# Fitting a helical minibinder to a DUF1697 protein

The binder covers a largely polar surface of loops, helices and strands on a DUF1697 domain-containing protein from Bacteroidota.

Target sequence: MTTYISILRGINVSGHRMIKMEALKKICTDLNFTNVQTYIQSGNIIFQSKMTDSKKISETITKNIAKVFDFDVPVITLTQTELETVINSNPFLNDKSKNPAFLHVTFLSDKPVKQNIEQLRHVDLKNDNFEIVDKAIYLYCPDSYSKSKLTNSLLETKLKVTATTRNWKTTNELFKMTTKL

Starting binder, 73 residues: MSEEEKIEKLRADMREIEDFHLEALKSGEMDLDDAEVIYFEQLEIALEEYGFDDEDLKQELFEQLLEEYKEEQ

Modelled complex:
């Protein structure tokens, strides 16, 4: 029995096709996931399962959302241990001058290849910084995330992987919730 | 569909998305920092779905809609 976090990419993007969190919980319960909890409206799902393959879990959730709602939602799934590693590996926390309110984590479906990472470094980011560690990108956006070029779409285009971003506060809260199961 | 019609539908969709988030914001379940990241992602996808491929227009619409969203929160 492993504790997982599944992070949905871009749900609730059409007002008439909203996915309610209760409907997500039902999909997960019907898949025999247990202790299912959601956090905020962006599609963060915490659960336990005997399945051992995070990528297969992601594919299963995506398929069942498509079956119920008739649209495609990419999903990135981490174990509790993997999320703990993400939280403990944020390089911007080593610099006390960086306000945690400006930190974000972009979760990736796969580790990006070095050549694609190199192309991303040519984008003019102004005051924004990023660091890629395995399957996570740590963002520092001192002028606000909404003014940054480090969008999910840009990252997906340059890195050729699925990407979805959560602020640092949400990332830590998701981990805290996994410890309370 | 004309460009003006696309913009009108986009604005209507974004208003529904804002209403969808309002309950979570009022309850304290979600704060404005959470909402900014989520709204940004939703707006990106909506702009692509309506076929806005003029980068200058896309950026202008993005900045305008996001500014309106922040002011209403």
């Amino acid at each position: 029995m492993t504790t997982y976090i599944s992070i949905l990419r871009g749900i609730n993007v059409s007002g008439h096709r909203m996915i309610k969190m209760e409907a997500l919980k039902k999909i997960c319960t019907d898949l025999n996931f247990t202790n299912v909890q959601t956090y905020i409206q962006s599609g963060n799902i915490i659960f336990q399962s005997k399945m051992t393959d995070s990528k297969k879990i992601s594919e299963t959730i995506t398929k069942n959302i498509a079956k119920v709602f008739d649209f495609d939602v990419p999903v990135i799934t981490l174990t509790q241990t993997e999320l703990e590693t993400v939280i403990n590996s944020n390089p911007f926390l080593n610099d006390k001058s960086k306000n945690p309110a400006f930190l974000h984590v972009t979760f990736l479906s796969d580790k990006p290849v070095k050549q694609n990472i190199e192309q991303l470094r040519h984008v003019d980011l102004k005051n924004d910084n990023f660091e890629i560690v395995d399957k996570a990108i740590y963002l520092y956006c001192p002028d606000s995330y909404s003014k940054s070029k480090l969008t999910n779409s840009l990252l997906e285009t340059k890195l050729k992987v699925t990407a979805t971003t959560r602020n640092w506060k949400t990332t830590n809260e998701l981990f805290k919730m996994t410890t309370k199961l | 569909m004309s460009e003006e019609e696309k913009i009108e539908k986009l604005r209507a969709d974004m208003r529904e998305i804002e209403d969808f988030h309002l309950e979570a914001l009022k309850s304290g379940e979600m704060d404005l920092d959470d909402a900014e990241v989520i709204y940004f992602e939703q707006l990106e996808i909506a702009l692509e779905e309506y076929g806005f491929d003029d980068e200058d227009l896309k950026q202008e619409l993005f900045e305008q809609l996001l500014e309106e969203y922040k002011e209403e929160q």

The binder's helix 2 lies across target R9, Y145 and N152. Helix 1 meets the target loop around V13, and helix 3 reaches target S146. Every structure, gain, loss and neutral result here is computed, not measured. Each round alters the reference, the best design so far.

## Helix 2 and its surroundings

Round 1 tries F40M/E41M. Binder F40 rests against target Y145, S146 and T151, while binder E41 forms a salt bridge with target R9 and hydrogen bonds with N152, T164 and the G10 backbone. The predicted binding call is a loss. No reliable pose emerges. Removing the glutamate's polar network may contribute, but the two substitutions cannot be separated.

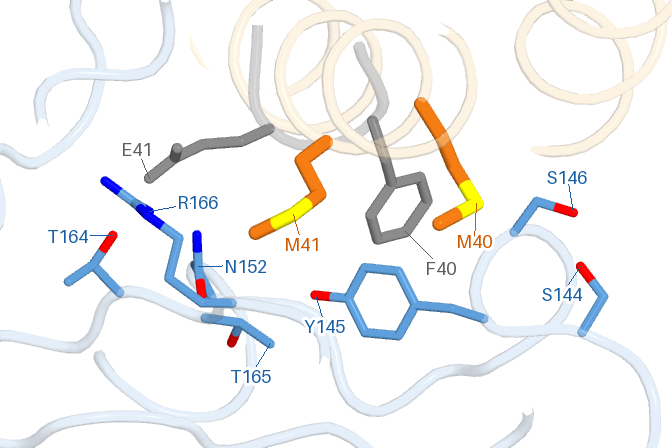
Binder F40M/E41M near target Y145, S146 and N152, with old side chains gray, new ones orange and target residues blue. Each close-up shows one of several predicted models, with close polar atoms joined by dashes; the text goes by what most predictions agree on, which may be fewer bonds.

Round 2 tries E44I/E49L/F62H. Binder E44 hydrogen-bonds to target T151 and the S153 backbone; binder E49 and F62 only graze target V13 and S146, respectively. The set is a predicted loss for binding, and its placement is uncertain. Isoleucine's side chain cannot hydrogen-bond, making position 44 a plausible cause.

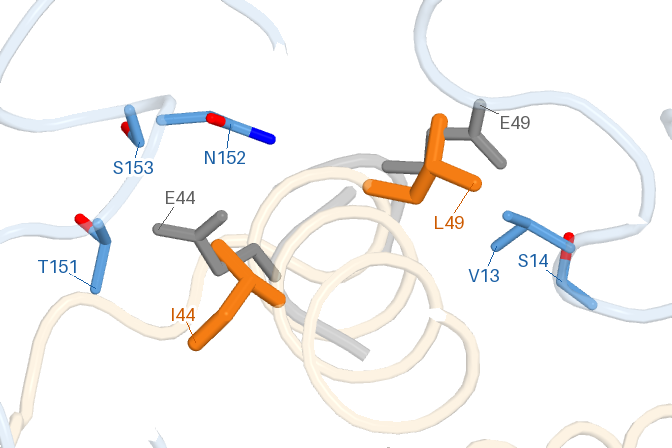
Binder E44I/E49L near target V13, T151 and S153.

Round 3 tries E29M/D31E/Q42V/E48Q. Binder E29 skims target I40 and Q41, and binder D31 pairs with target K169. Binder Q42 and E48 hydrogen-bond to the target's N12 backbone and S153, respectively. These substitutions are expected to lower affinity. Without a dependable pose, the cause stays open. The starting design remains the reference.

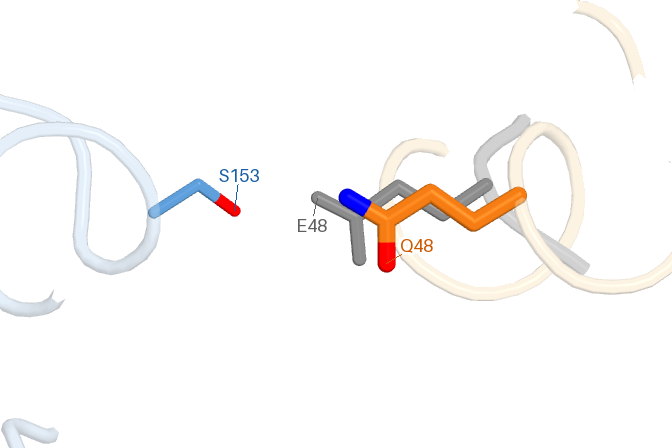
Binder E48Q beside target S153.

Round 4 tries F20Y/E44D/I45D. Binder F20 lies against target M18 and Q41, binder E44 bonds to target T151 and S153, and binder I45 covers target G10 and V13. If the binder takes on this set, its engagement is predicted to be enhanced, and the variant becomes the reference.

Binder Y20 keeps the ring's partners, adds target N12 and K20, and hydrogen-bonds to the target's I19 backbone and, through its own backbone, to target Q41. The shorter binder D44 still bonds to target T151 and S153, while binder D45 forms a salt bridge with target R9. An added hydroxyl and a carboxylate facing arginine plausibly suit this polar surface, though neither is tested alone.

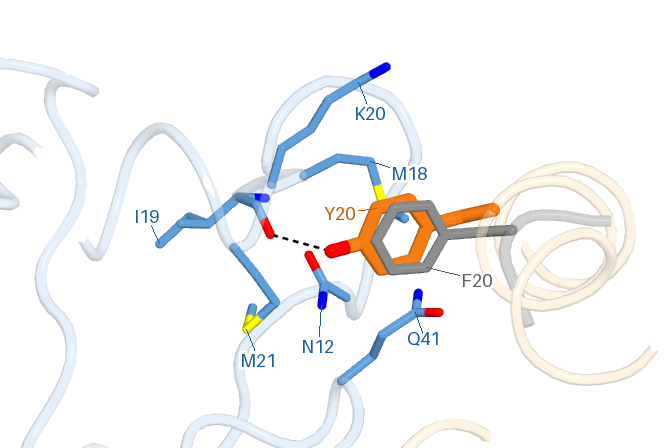
Binder F20Y among target N12, M18, I19, K20 and Q41.

## Target Y145, N152 and the flanking loops

Round 5 tries A24L/E41Q/E55Q. Binder A24 touches target Q41, binder E41 now hydrogen-bonds to target Y145 and N152, and binder E55 has no lasting partner. For this binder, the set is modelled as binding-neutral and is not kept. Binder Q41 packs against the same residues and bonds to the target's T165 backbone, as an amide donor can. Binder L24 still meets target Q41, and binder Q55 brushes target T151. Contacts lost at binder Y20 and M30 may offset any benefit.

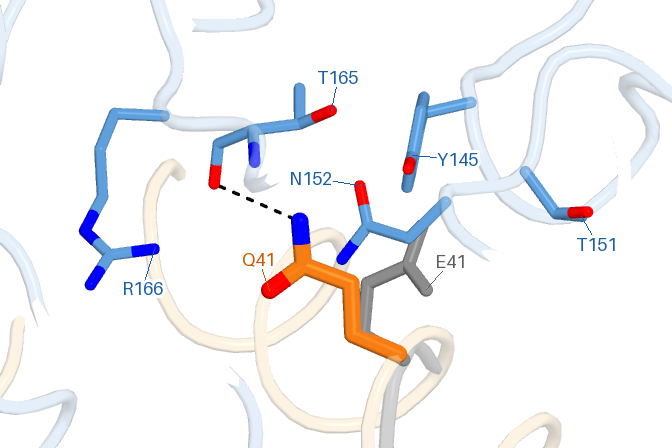
Binder E41Q near target Y145, N152 and T165.

Round 6 tries H21Y/Y39V/F40M/E41M. Binder H21 hydrogen-bonds to target Q41, binder Y39 makes no consistent contact, and binder F40 and E41 cover target Y145, S146 and N152. The computed outlook is likely neutral, so the reference stands. Binder Y21 leans on target Q41, binder M40 keeps the phenylalanine's partners, and binder M41 lies along target N152, T164 and T165. The methionine pair from round 1 is tolerated here, suggesting that its cost depends on the surrounding sequence.

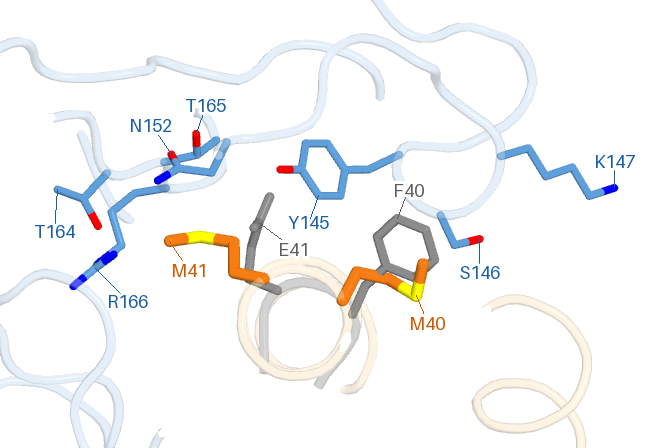
Binder F40M/E41M near target Y145, S146, N152 and T165.

Round 7 tries D33P/E41K. Binder D33 sits at the fringe of target N167 and K169, and binder E41 bonds to target Y145 and N152. The predicted call is a large loss, with no trustworthy pose. Proline could disturb helix 2, and lysine could be repelled by target R9; either or both may matter.

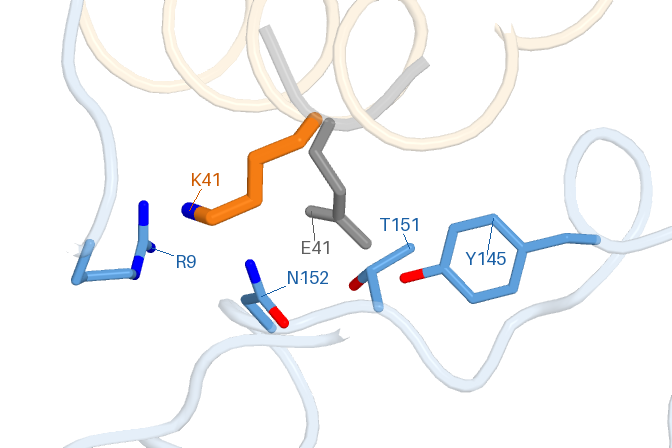
Binder E41K, laid onto the reference pose, near target R9, Y145 and N152.

Round 8 tries D13L/E16R/I17T/E36I. Binder D13, E16 and I17 line the target loop from N12 to G15. Binder E36 hydrogen-bonds to target S144 and S146 and to the backbone of Y145 and S146. The set is a large predicted loss for binding and cannot be placed with confidence. Isoleucine cannot reproduce the glutamate's bonds, a likely cost, although the helix 1 changes may contribute.

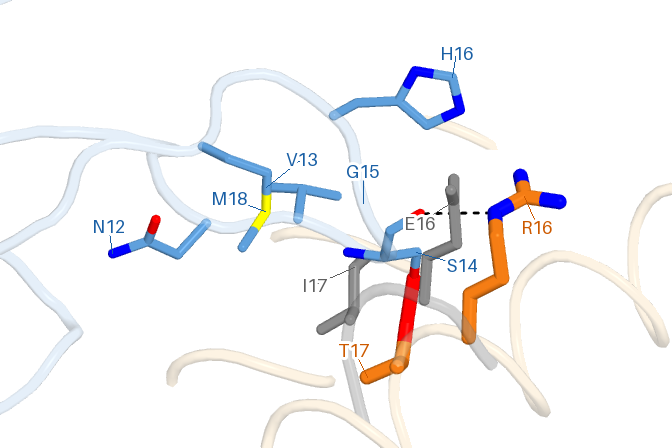
Binder E16R/I17T beside target N12, V13, G15 and H16.

Round 9 tries I17D/E41Q. Binder I17 rests on target N12 and V13, and binder E41 on target Y145 and N152. The pair is expected to leave affinity about intact and is set aside. Binder D17 and Q41 bond to the target backbone at S14 and T165, respectively, while binder Y20 loses its bond to target I19. New hydrogen bonds need not add up to a gain.

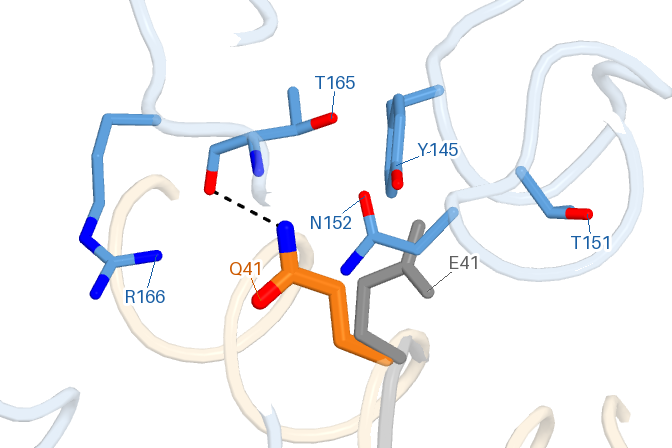
Binder E41Q among target Y145, N152 and T165.

Round 10 tries E41Y/E48S. Binder E41 bonds to target Y145 and N152, and binder E48 to target S153. With this pair, modelled engagement will likely be impaired. The pose is unresolved, but tyrosine may be too bulky for its site, and serine too short to reach its partner.

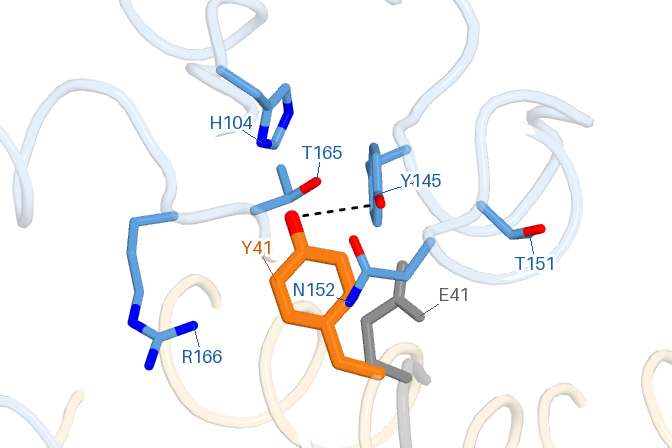
Binder E41Y near target H104, Y145 and N152.

Round 11 tries H21Y/F40M/E41Q/Q59E. Binder H21 bonds to target Q41, binder F40 and E41 both touch target Y145, and binder Q59 bonds to the target's S146 backbone. For this binder, the set is predicted to help binding greatly, and it becomes the reference.

Binder Y21 hydrogen-bonds to target N12, binder M40 stays on target Y145 and S146, and binder Q41 bonds to both target N152 and the T165 backbone. Binder E59 has no stable partner. Elsewhere, binder Y20 and E29 gain bonds to target Q41 and binder V37 meets target R166, though some other contacts lapse. An amide both donates and accepts hydrogen bonds, which may suit position 41. Yet every substitution except Q59E has appeared in a neutral round, so the credit stays with the combination.

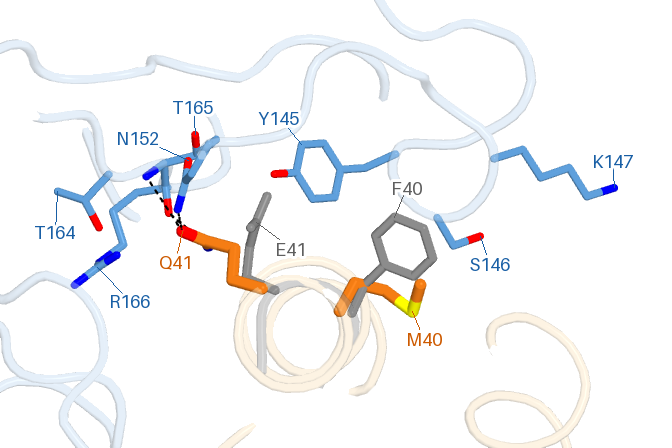
Binder F40M/E41Q near target Y145, S146, N152 and T165.

## The rim and the central strand

Round 12 tries D13T/E16M. Binder D13 grazes target G15, while binder E16 touches target G15 and hydrogen-bonds to H16. The computed outlook is likely neutral, and the reference stays. Binder T13 settles on target G15, and binder M16 stretches along target G15 to M18. Broader packing may simply compensate for the lost bond.

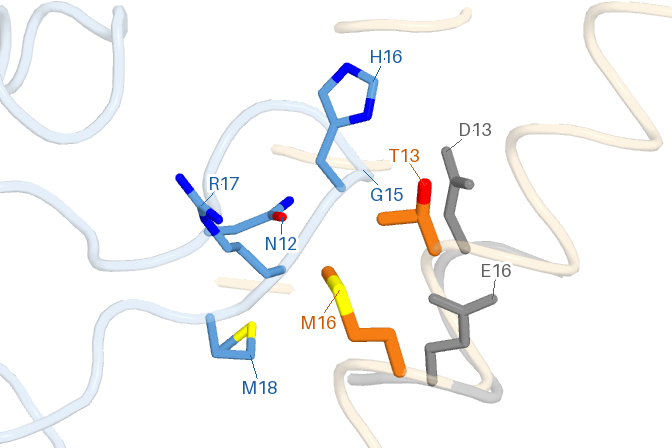
Binder D13T/E16M beside target G15, H16, R17 and M18.

Round 13 tries M30I/I38F/Q41E/Q42E. Binder M30 touches target I40 and Q41, and binder I38 touches target S42 and R166. Binder Q41 bonds to target N152 and T165, and binder Q42 meets target N12. The predicted call is essentially no change, so nothing is carried forward. Binder I30 and F38 both contact target I40, binder E42 stays on target N12, and binder E41 bonds to target N152 and T164. In this company, glutamate seems a workable alternative to glutamine.

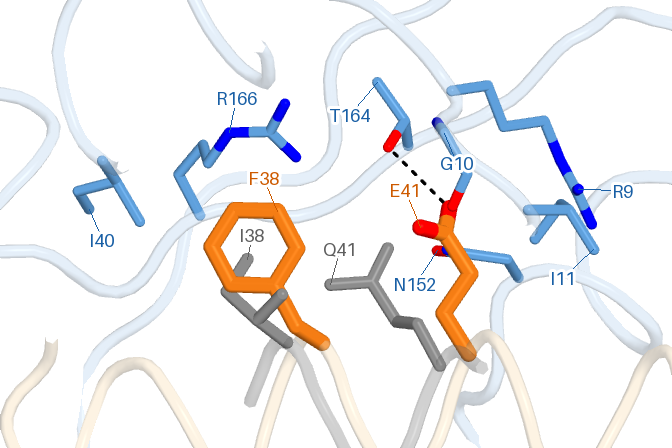
Binder I38F/Q41E near target I40, N152, T164 and R166.

Round 14 tries E48R/E55Q. Binder E48 hydrogen-bonds to target S153, while binder E55 has no regular contact. The pair is a predicted gain for binding and joins the reference. Binder R48 keeps the bond and adds a salt bridge to target E156, despite lying near the positive target R9. Binder Q55 reaches the target's S146 backbone, and binder D44 regains bonds to target S153. Facing an acidic residue with arginine is an attractive explanation, but E55Q may share the credit.

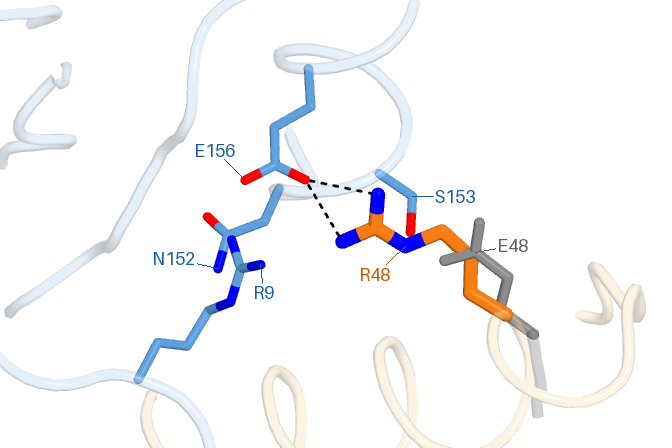
Binder E48R near target R9, S153 and E156.

## The target's serines and the I40 loop

Round 15 tries E36S/Q41T/R48N/Q55H. Binder E36 grips target S144 to S146, binder Q41 bonds to target N152 and T165, binder R48 pairs with target E156, and binder Q55 bonds to target S146. The set is expected to lower affinity sharply. No convincing pose results; the shorter side chains at 36, 41 and 48 may fall short of their partners.

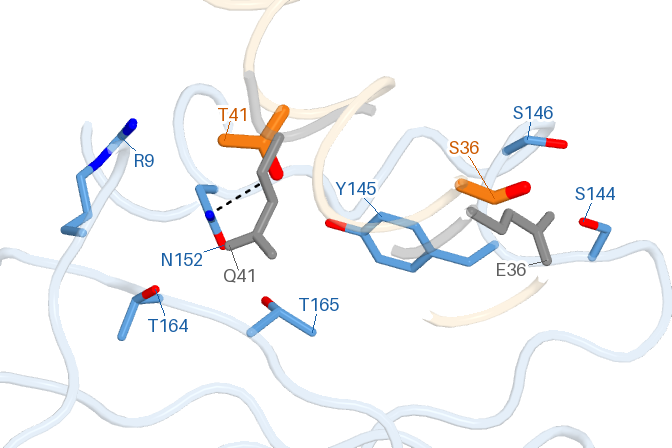
Binder E36S/Q41T near target S144, S146, N152 and T165.

Round 16 tries I17D/E36T/Q41T/R48H. Binder I17 now only brushes target S14, while binder E36, Q41 and R48 hold the partners just described. With these substitutions, engagement is predicted to be severely impaired. Binder T36 touches target S146 but loses the hydrogen-bond network. Binder T41 keeps target N152 but not T165, and binder H48 lacks the salt bridge. The bond from binder D17 to the target's S14 backbone apparently cannot make up for this lost reach.

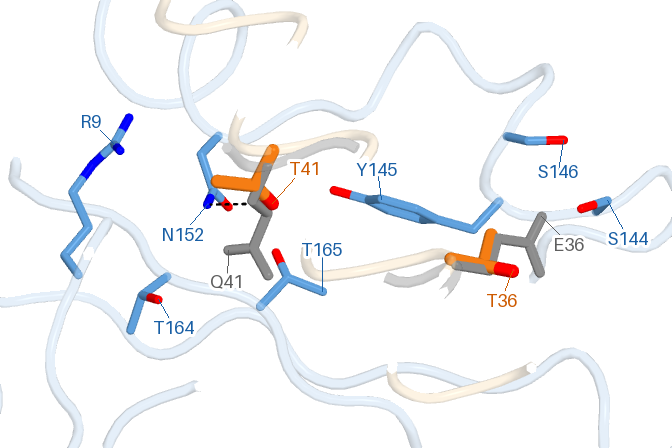
Binder E36T/Q41T near target S144, S146, N152 and T165.

Round 17 tries M14T/M30I. Binder M14 has no persistent target contact, and binder M30 rests on target Q41. For this binder, the pair is computed to be binding-neutral and is not adopted. Binder T14 remains unengaged and binder I30 shifts to target I40, apparently an even trade.

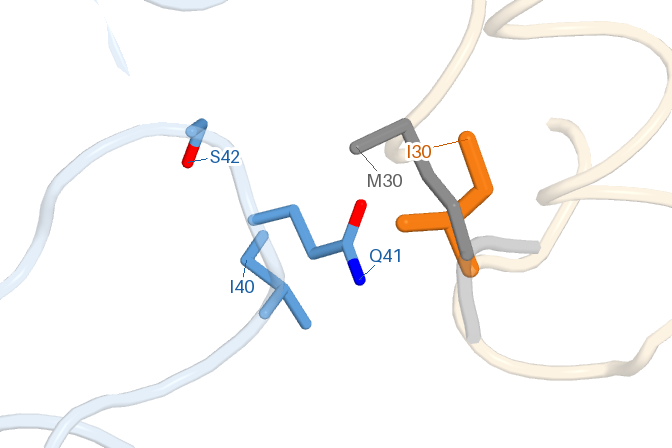
Binder M30I beside target I40, Q41 and S42.

Round 18 tries E36Q/D44L. Binder E36 bonds to target S144 through S146, and binder D44 to the side chain and backbone of target S153. The computed outlook is strongly negative, with no credible pose. Glutamine preserves length, so charge may matter at 36, but leucine's inability to replace the aspartate's bonds could equally explain the result.

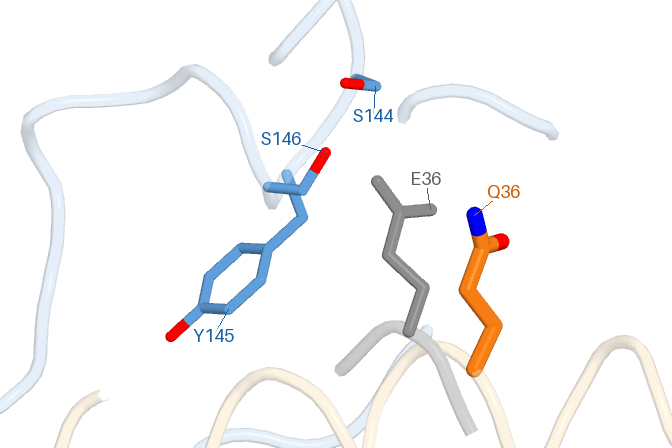
Binder E36Q, laid onto the reference pose, beside target S144, Y145 and S146.

## The whole interface

The best design is the round 14 reference, predicted to bind far better than the start. It carries F20Y/H21Y/F40M/E41Q/E44D/I45D/E48R/E55Q/Q59E.

Final binder: MSEEEKIEKLRADMREIEDYYLEALKSGEMDLDDAEVIYMQQLDDALREYGFDDQDLKEELFEQLLEEYKEEQ

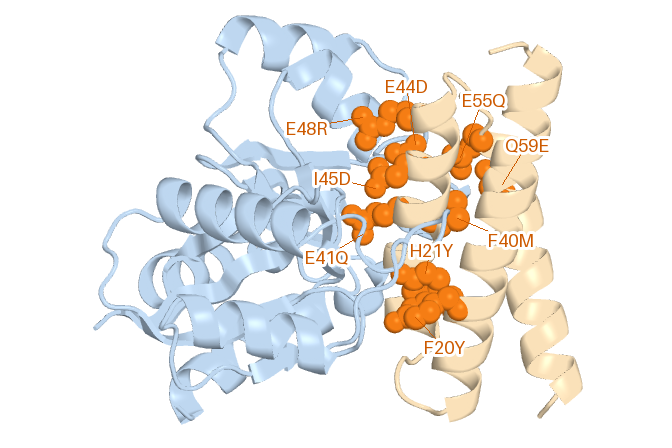
The final complex, with the target pale blue, the binder pale orange and side chains that differ from the start as orange spheres.

The predictions favor a binder whose helix 2 presents well-matched polar groups: glutamate at 36 for target S144 to S146, aspartate at 44 for target S153, aspartate at 45 for target R9, and arginine at 48 for target E156. At binder position 41, glutamine suits target N152 and T165, with glutamate or methionine tolerated in some settings. Binder V37, I38 and M40 supply nonpolar packing, and binder Y20 offers both a ring and a hydroxyl to target N12, M18 and Q41. Binder D31 and D34 add acidic partners for target K169, N167 and T170.

The predictions disfavor sets that replace binder E36, make position 44 hydrophobic, put lysine, tyrosine or threonine at 41, or shorten 48. Because substitutions always come in groups here, each preference is an inference from combinations.